User: The target is an acyl carrier protein from Cyanobacteriota: MTQDPPNNTTNKSHHTAEEIQLWLLSNIATQMGIEPDEIDIREPLDTYGLDSVQAIILIKKAEKLLGFKLSPMLLWHYPTIASLAERLAEELATSESETFQI
The starting binder is this nanobody: EVQLLESGGGEVQPGGSLRLSCAASGFTSDVLLQSWYRQAPGKQREWVSTIFRSGYTQYAESVKGRFTISRDNAKNTLYLQMSSLRAEDTAVYYCARWTFYDSGTRRRNANVVWGQGTLVTVKP

Here is the predicted structure of the unmutated complex.
């Protein structure tokens, strides 16, 4: 048995968005050296000093989480944890629809 | 009070295997993410693996195919099965539990509990 438990196919958009929010927050806290409780999911991330290099790192980590490519422009359009997580959950749902097809 | 206790670290030969455990005790809030991190000397703590409340798992590229995260909810214990170990895996390994801190408003802050760490040494 080499496979993990059921992966992407058991997640729901709503449930995945909440987990993505926390996942993003945990990565930003670690990446930027900020205490987790000092991060507000509704604040623009550039408030915490996230520059374009840090943004690319974060997007690449999100690609690995979700299993598909993401636009590097996402943070410019969705600059808060809350908005980014919501958008990433939508991207995951679209990717899972493609997976369900033959 | 929530406490996390890692165990299973030690010295191992290259190509060997170890199984790390992280037993949790105390408060049993709704845990969304359980993760393993590691920190080699002189380096920043790096993410290794996460298991979500839903059971979804993810791995850092450097460990994919060699490490397996799992859990036993009845024992409130998180595991990391490590195989095909190499010198670059030498680090202190930490487990972490992530939840949202409920402030009673719509503001959502993270709360994280860390274990004390367990040393894994892969001998040359």
């Amino acid at each position: 048995m080499t496979q993990d438990p059921p992966n992407n196919t058991t997640n729901k958009s709503h449930h995945t968005a909440e987990e993505i929010q926390l996942w993003l927050l945990s990565n930003i806290a670690t990446q930027m050296g900020i205490e987790p409780d000092e991060i507000d999911i509704r604040e623009p991330l550039d408030t915490y000093g996230l520059d374009s290099v840090q943004a690319i790192i974060l997007i690449k980590k999100a690609e690995k989480l979700l299993g598909f490519k993401l636009s590097p422009m996402l943070l410019w359009h969705y600059p808060t944890i809350a908005s980014l997580a919501e958008r990433l959950a939508e991207e995951l749902a679209t990717s899972e629809s493609e997976t369900f097809q033959i | 009070e929530v406490q996390l206790l890692e165990s299973g670290g030690g010295e191992v030969q290259p190509g060997g295997s170890l199984r790390l455990s992280c037993a949790a005790s105390g408060f049993t809030s709704d845990v969304l993410l359980q993760s393993w991190y590691r920190q080699a000397p002189g380096k920043q703590r790096e993410w290794v693996s996460t298991i979500f409340r839903s059971g979804y798992t993810q791995y850092a590229e450097s460990v994919k195919g060699r490490f397996t995260i799992s859990r036993d909810n009845a024992k409130n214990t998180l595991y990391l099965q490590m195989s095909s170990l190499r010198a670059e895996d030498t680090a202190v390994y930490y487990c972490a539990r992530w939840t949202f801190y409920d402030s009673g408003t719509r503001r959502r802050n993270a709360n994280v509990v860390w274990g004390q760490g367990t040393l894994v040494t892969v001998k040359p």
Where do they meet?

Reply: On a mostly helical target surface, where hydrophobic Leu22, Trp23, Leu25, Pro36 and Leu65 lie beside acidic Glu18 and Glu19. All three of the binder's CDR loops take part. Numbering is sequential along each chain, without an antibody scheme. Structures and effects alike are computed rather than measured, reflecting how a prediction model builds and rates the interface.

User: What does Q58E/R106S/N109E, spanning CDR2 and CDR3, do to the binder?

Reply: Predicted affinity increases, and this mutant becomes the parent sequence. Gln58 lay against target Leu65, whereas Glu58 rests on target Trp23 and hydrogen-bonds to it, a carboxylate being a natural partner for an indole NH. Positions 106 and 109 give up faint contacts. The binder also shifts, bringing its Trp98 onto target Leu25 while losing hydrogen bonds from its Ser54 and Tyr56. Glu58 may explain the gain, but no mutation is isolated.

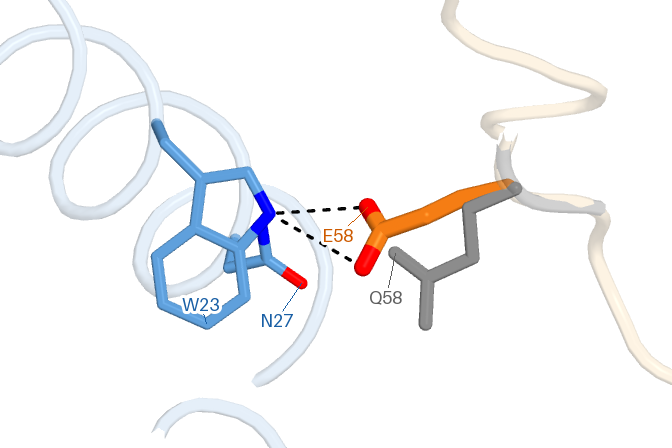
Q58E near target Trp23 and Asn27, with the old binder laid onto the new pose, the old side chain gray, the new one orange and target residues blue. Here and below, any dashes link polar atoms that lie close in one sampled model; only those that persist from model to model count as bonds in the text.

User: And V31T/T99G, in CDR1 and CDR3?

Reply: It outperforms the parent sequence in silico, and both mutations are kept. Position 31 has no lasting target contact before or after, and position 99 only grazes target Leu22 either way. The contacts do not explain this gain.

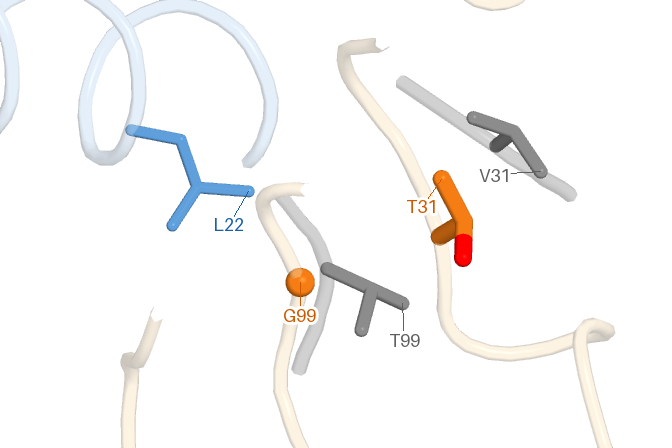
V31T and T99G, shown with target Leu22.

User: What about L32D/S54M/R107W, one in each loop?

Reply: Predicted affinity decreases sharply, and the mutant has no reliable placement. In the parent sequence, Leu32 lies against target Glu18, Glu19 and Leu22, Ser54 skims target Glu19, and Arg107 leans on target Arg42. Asp32 would trade hydrophobic contact for a negative charge beside two glutamates, a plausible cause, though the other mutations may contribute.

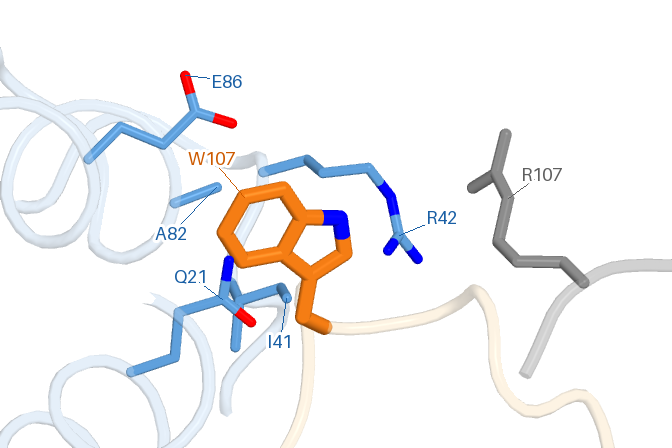
R107W overlaid on the earlier pose, near target Gln21, Ile41 and Arg42.

User: How does Y56R, in CDR2, fare?

Reply: It underperforms by a wide margin in silico. The tyrosine ring sits against target His15 and Leu65, while the arginine mutant cannot be placed with confidence. A flexible, charged chain probably substitutes poorly for a flat ring there.

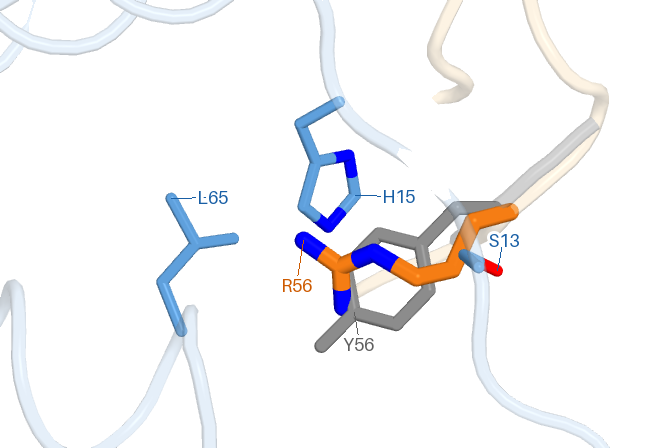
Y56R superimposed on the earlier pose, with target Ser13, His15 and Leu65.

User: And the opposite charge, Y56D?

Reply: Predicted affinity decreases. The short aspartate loses target Leu65 and hardly reaches target His15. Since both charges lose out, the ring's packing seems to matter more than electrostatics.

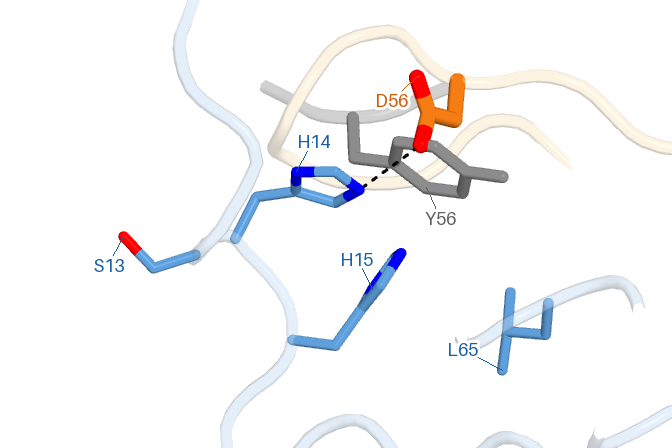
Y56D beside target His14, His15 and Leu65.

User: What does Y56H do?

Reply: It brings a large decrease in predicted affinity, so Tyr56 stays. Histidine only brushes target His15 and leaves target Leu65, although binder Glu58 now meets that leucine. Aromaticity alone appears insufficient when the ring is smaller and more polar.

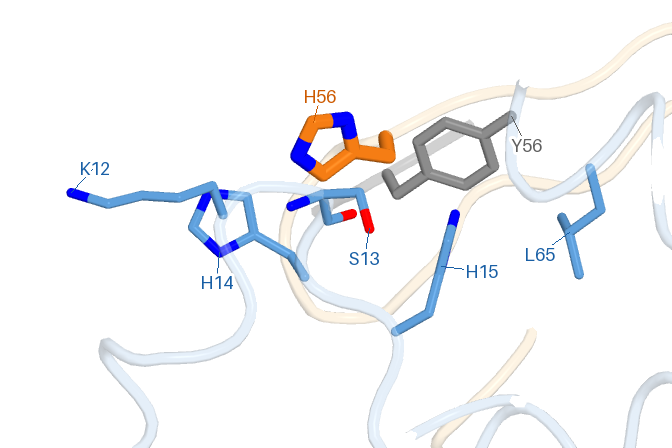
Y56H with target His14, His15 and Leu65.

User: What happens with R107Q, in CDR3?

Reply: Predicted affinity is about the same, and the parent sequence stands. Arg107 lies against target Arg42 despite their shared positive charge, while glutamine scarcely touches it. Relief from repulsion may offset the lost packing, or the contact may simply matter little.

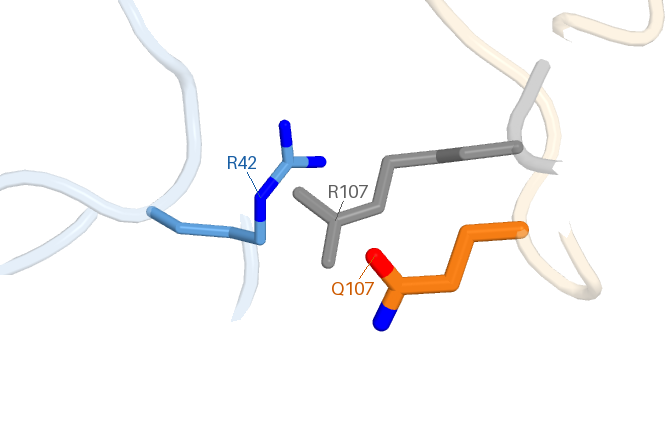
R107Q next to target Arg42.

User: And W98N/R107W, both in CDR3?

Reply: This mutant underperforms heavily in silico, with no dependable pose. Trp98 normally spans target Leu22, Leu25, Ser26 and Pro36, a surface that small, polar asparagine is unlikely to cover. However, R107W replaces the residue touching target Arg42 and also appeared in an earlier large loss, so the blame cannot be assigned.

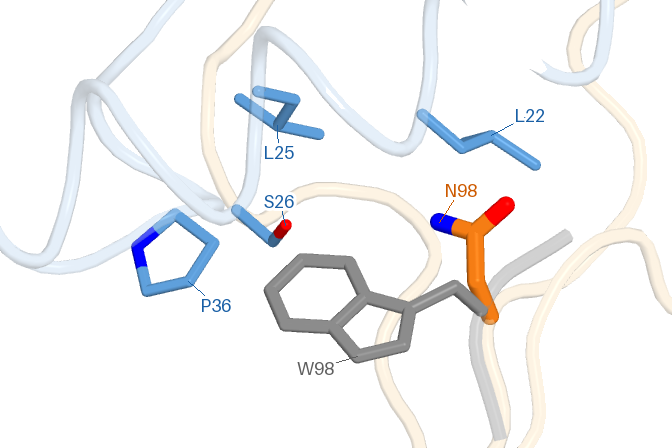
W98N laid onto the earlier pose, with target Leu22, Leu25, Ser26 and Pro36.

User: What about R53Y, in CDR2?

Reply: It performs about level in silico and is not adopted. In the parent sequence, Arg53 only grazes target Glu19. Tyr53 makes a backbone hydrogen bond with that glutamate and rests on target Pro5, while a shifted pose brings binder Asn73 to target Asp4. Extra contacts need not improve a design.

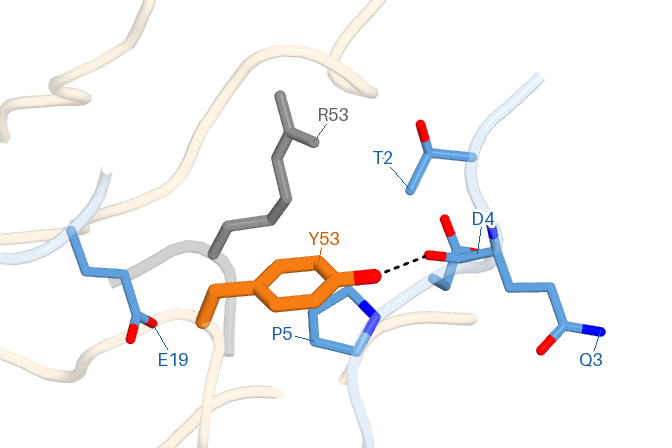
R53Y near target Asp4, Pro5 and Glu19.

User: How about F52R/Y56W/G99M, across CDR2 and CDR3?

Reply: Predicted affinity decreases steeply, and no convincing complex emerges. Phe52 ordinarily nestles among target His15, Glu19, Trp23 and Leu65, with Tyr56 alongside, while Gly99 barely reaches target Leu22. Burying a charge at 52 could be costly, as could the added bulk at 56 and 99, but these effects are not separated.

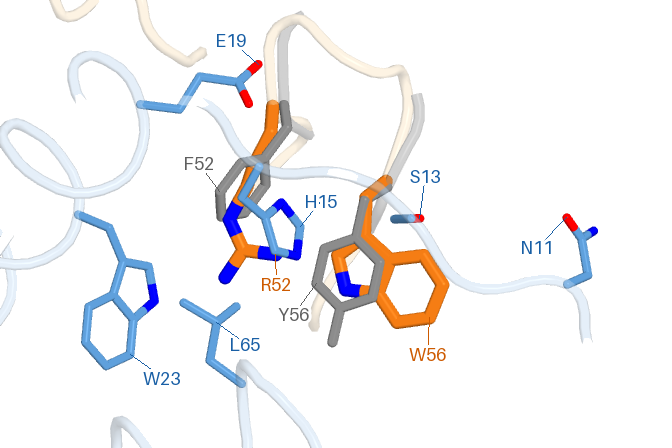
F52R and Y56W overlaid on the earlier pose, with target His15, Glu19, Trp23 and Leu65.

User: And Y56L/E58D, within CDR2?

Reply: The pair underperforms in silico. Leu56 keeps target Leu65 but loses target His15. The shorter Asp58 gives up the hydrogen bond to target Trp23 and lies against Leu65 instead. Either loss could matter, and a new contact between binder Ala110 and target Leu25 does not make up the difference.

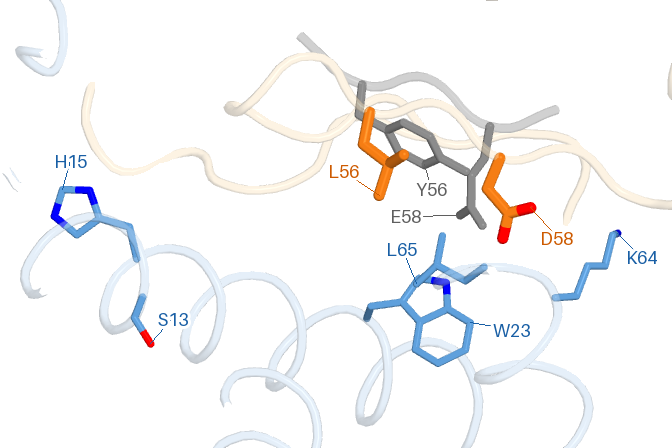
Y56L and E58D with target His15, Trp23, Lys64 and Leu65.

User: What does E58Q/W98I/R107D do?

Reply: Predicted affinity decreases greatly, leaving the pose uncertain. The mutant replaces the glutamate bonded to target Trp23, the broad ring between target Leu22 and Pro36, and the arginine beside target Arg42. Isoleucine is hydrophobic but perhaps too small to replace tryptophan, though it is only one of three suspects.

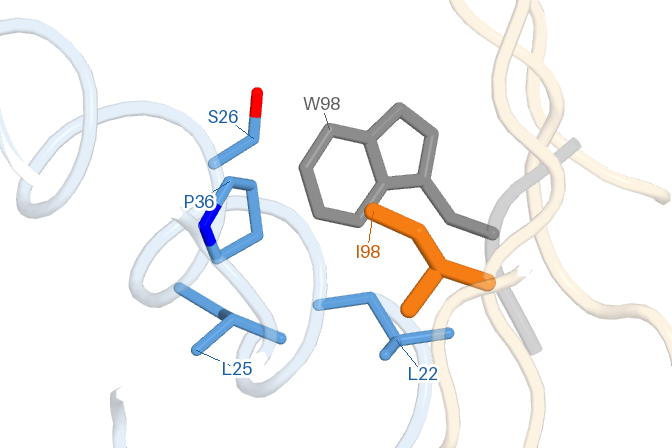
W98I with target Leu22, Leu25, Ser26 and Pro36.

User: And L33V/R107Y/N111R, in CDR1 and CDR3?

Reply: In silico it badly underperforms the parent sequence and cannot be positioned reliably. Leu33 sits on target Leu22 and Trp23, which a shorter valine may not reach. Arg107 touches target Arg42, and Asn111 has no stable target contact, but neither of their replacements can be ruled out as a cause.

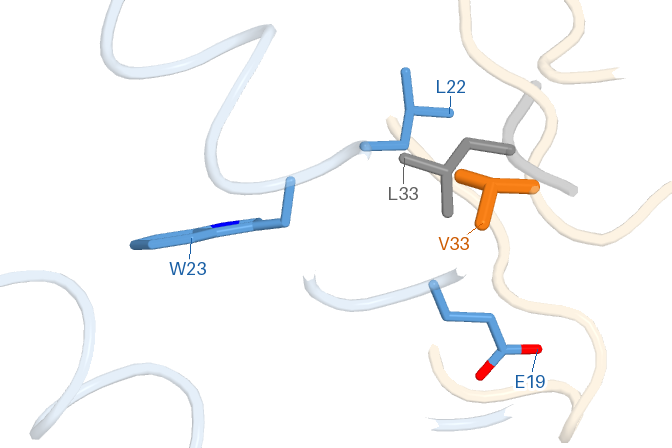
L33V beside target Glu19, Leu22 and Trp23.

User: What about A110P, in CDR3?

Reply: Predicted affinity increases, making this the new parent sequence. Alanine only skims target Leu22, Leu25 and Ile41, whereas proline settles against Leu25 and Ile41. Its ring probably fills this hydrophobic edge better and may also stiffen the loop.

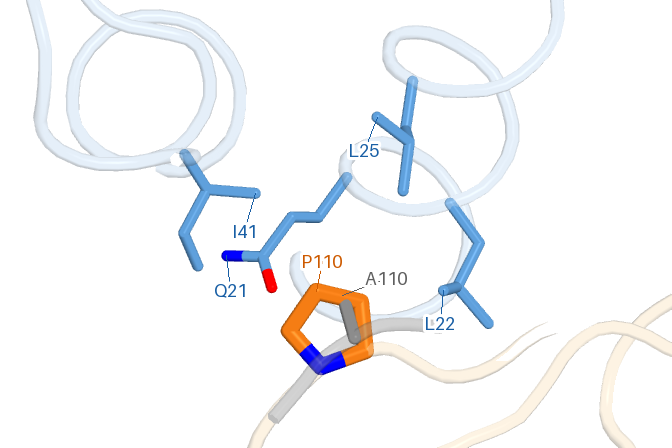
A110P among target Gln21, Leu22, Leu25 and Ile41.

User: How does Y56F compare?

Reply: Predicted affinity holds roughly steady, and tyrosine is retained. Tyr56 now touches target His14, His15 and Leu65, and phenylalanine keeps the latter two. This suggests that the six-membered ring does the work and the hydroxyl is dispensable.

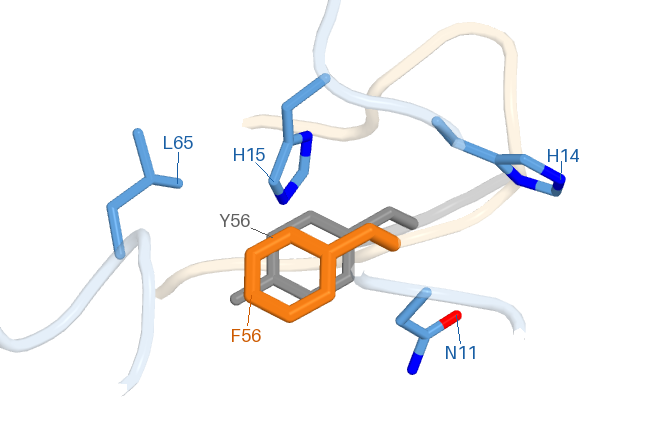
Y56F with target His14, His15 and Leu65.

User: And Y56H/F100Y/T105D, across CDR2 and CDR3?

Reply: It underperforms in silico and is dropped. His56 keeps target His15 but loses His14 and Leu65. Tyr100 preserves the phenylalanine's contacts with target Glu18, Gln21 and Leu22, adding hydrogen bonds to Gln21 and the Glu18 backbone. Position 105 has no steady contact either way. Y56H is the likely liability, given its effect alone on an earlier parent sequence.

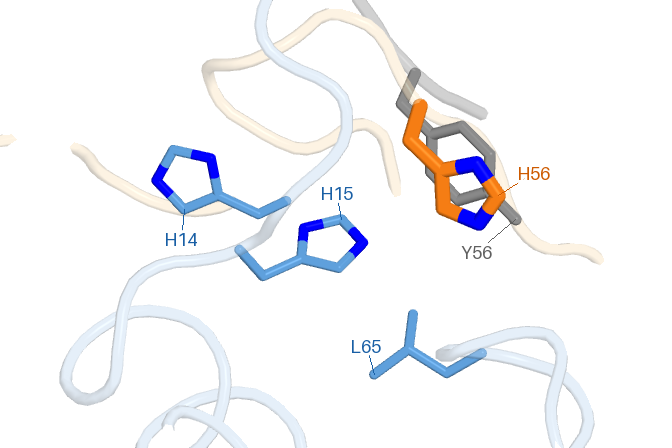
Y56H near target His14, His15 and Leu65.

User: Which design is best overall?

Reply: The one carrying V31T/Q58E/T99G/R106S/N109E/A110P: EVQLLESGGGEVQPGGSLRLSCAASGFTSDTLLQSWYRQAPGKQREWVSTIFRSGYTEYAESVKGRFTISRDNAKNTLYLQMSSLRAEDTAVYYCARWGFYDSGTSRREPNVVWGQGTLVTVKP
It far outperforms the starting nanobody in silico, with moderate confidence in the modelled interface.

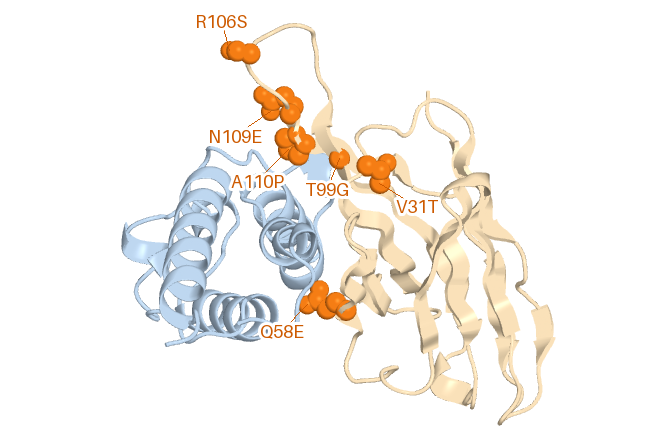
The final complex, with the target pale blue, the binder pale orange and side chains that differ from the start as orange spheres.

User: So what does this target want from a binder?

Reply: The predictions favor broad hydrophobic cover. Binder Leu32, Leu33, Trp98 and Phe100 surround target Leu22, while binder Phe52 and Tyr56 lie over target His15 and Leu65. The evidence is clearest at 56, which prefers tyrosine or phenylalanine; the others rest on contacts and combined mutations.

They also favor proline at 110 against target Leu25 and Ile41 and, less certainly, glutamate at 58 to reach target Trp23. Binder Glu61, Arg108 and Glu109 form modelled salt bridges with target Lys64, Glu18 and Arg42 respectively, though none is tested alone. Binder position 53 tolerates tyrosine, and 107 tolerates glutamine. The predictions argue against charge or histidine at 56 and, more tentatively, against charge at 32 or 52 and smaller side chains at 33 or 98.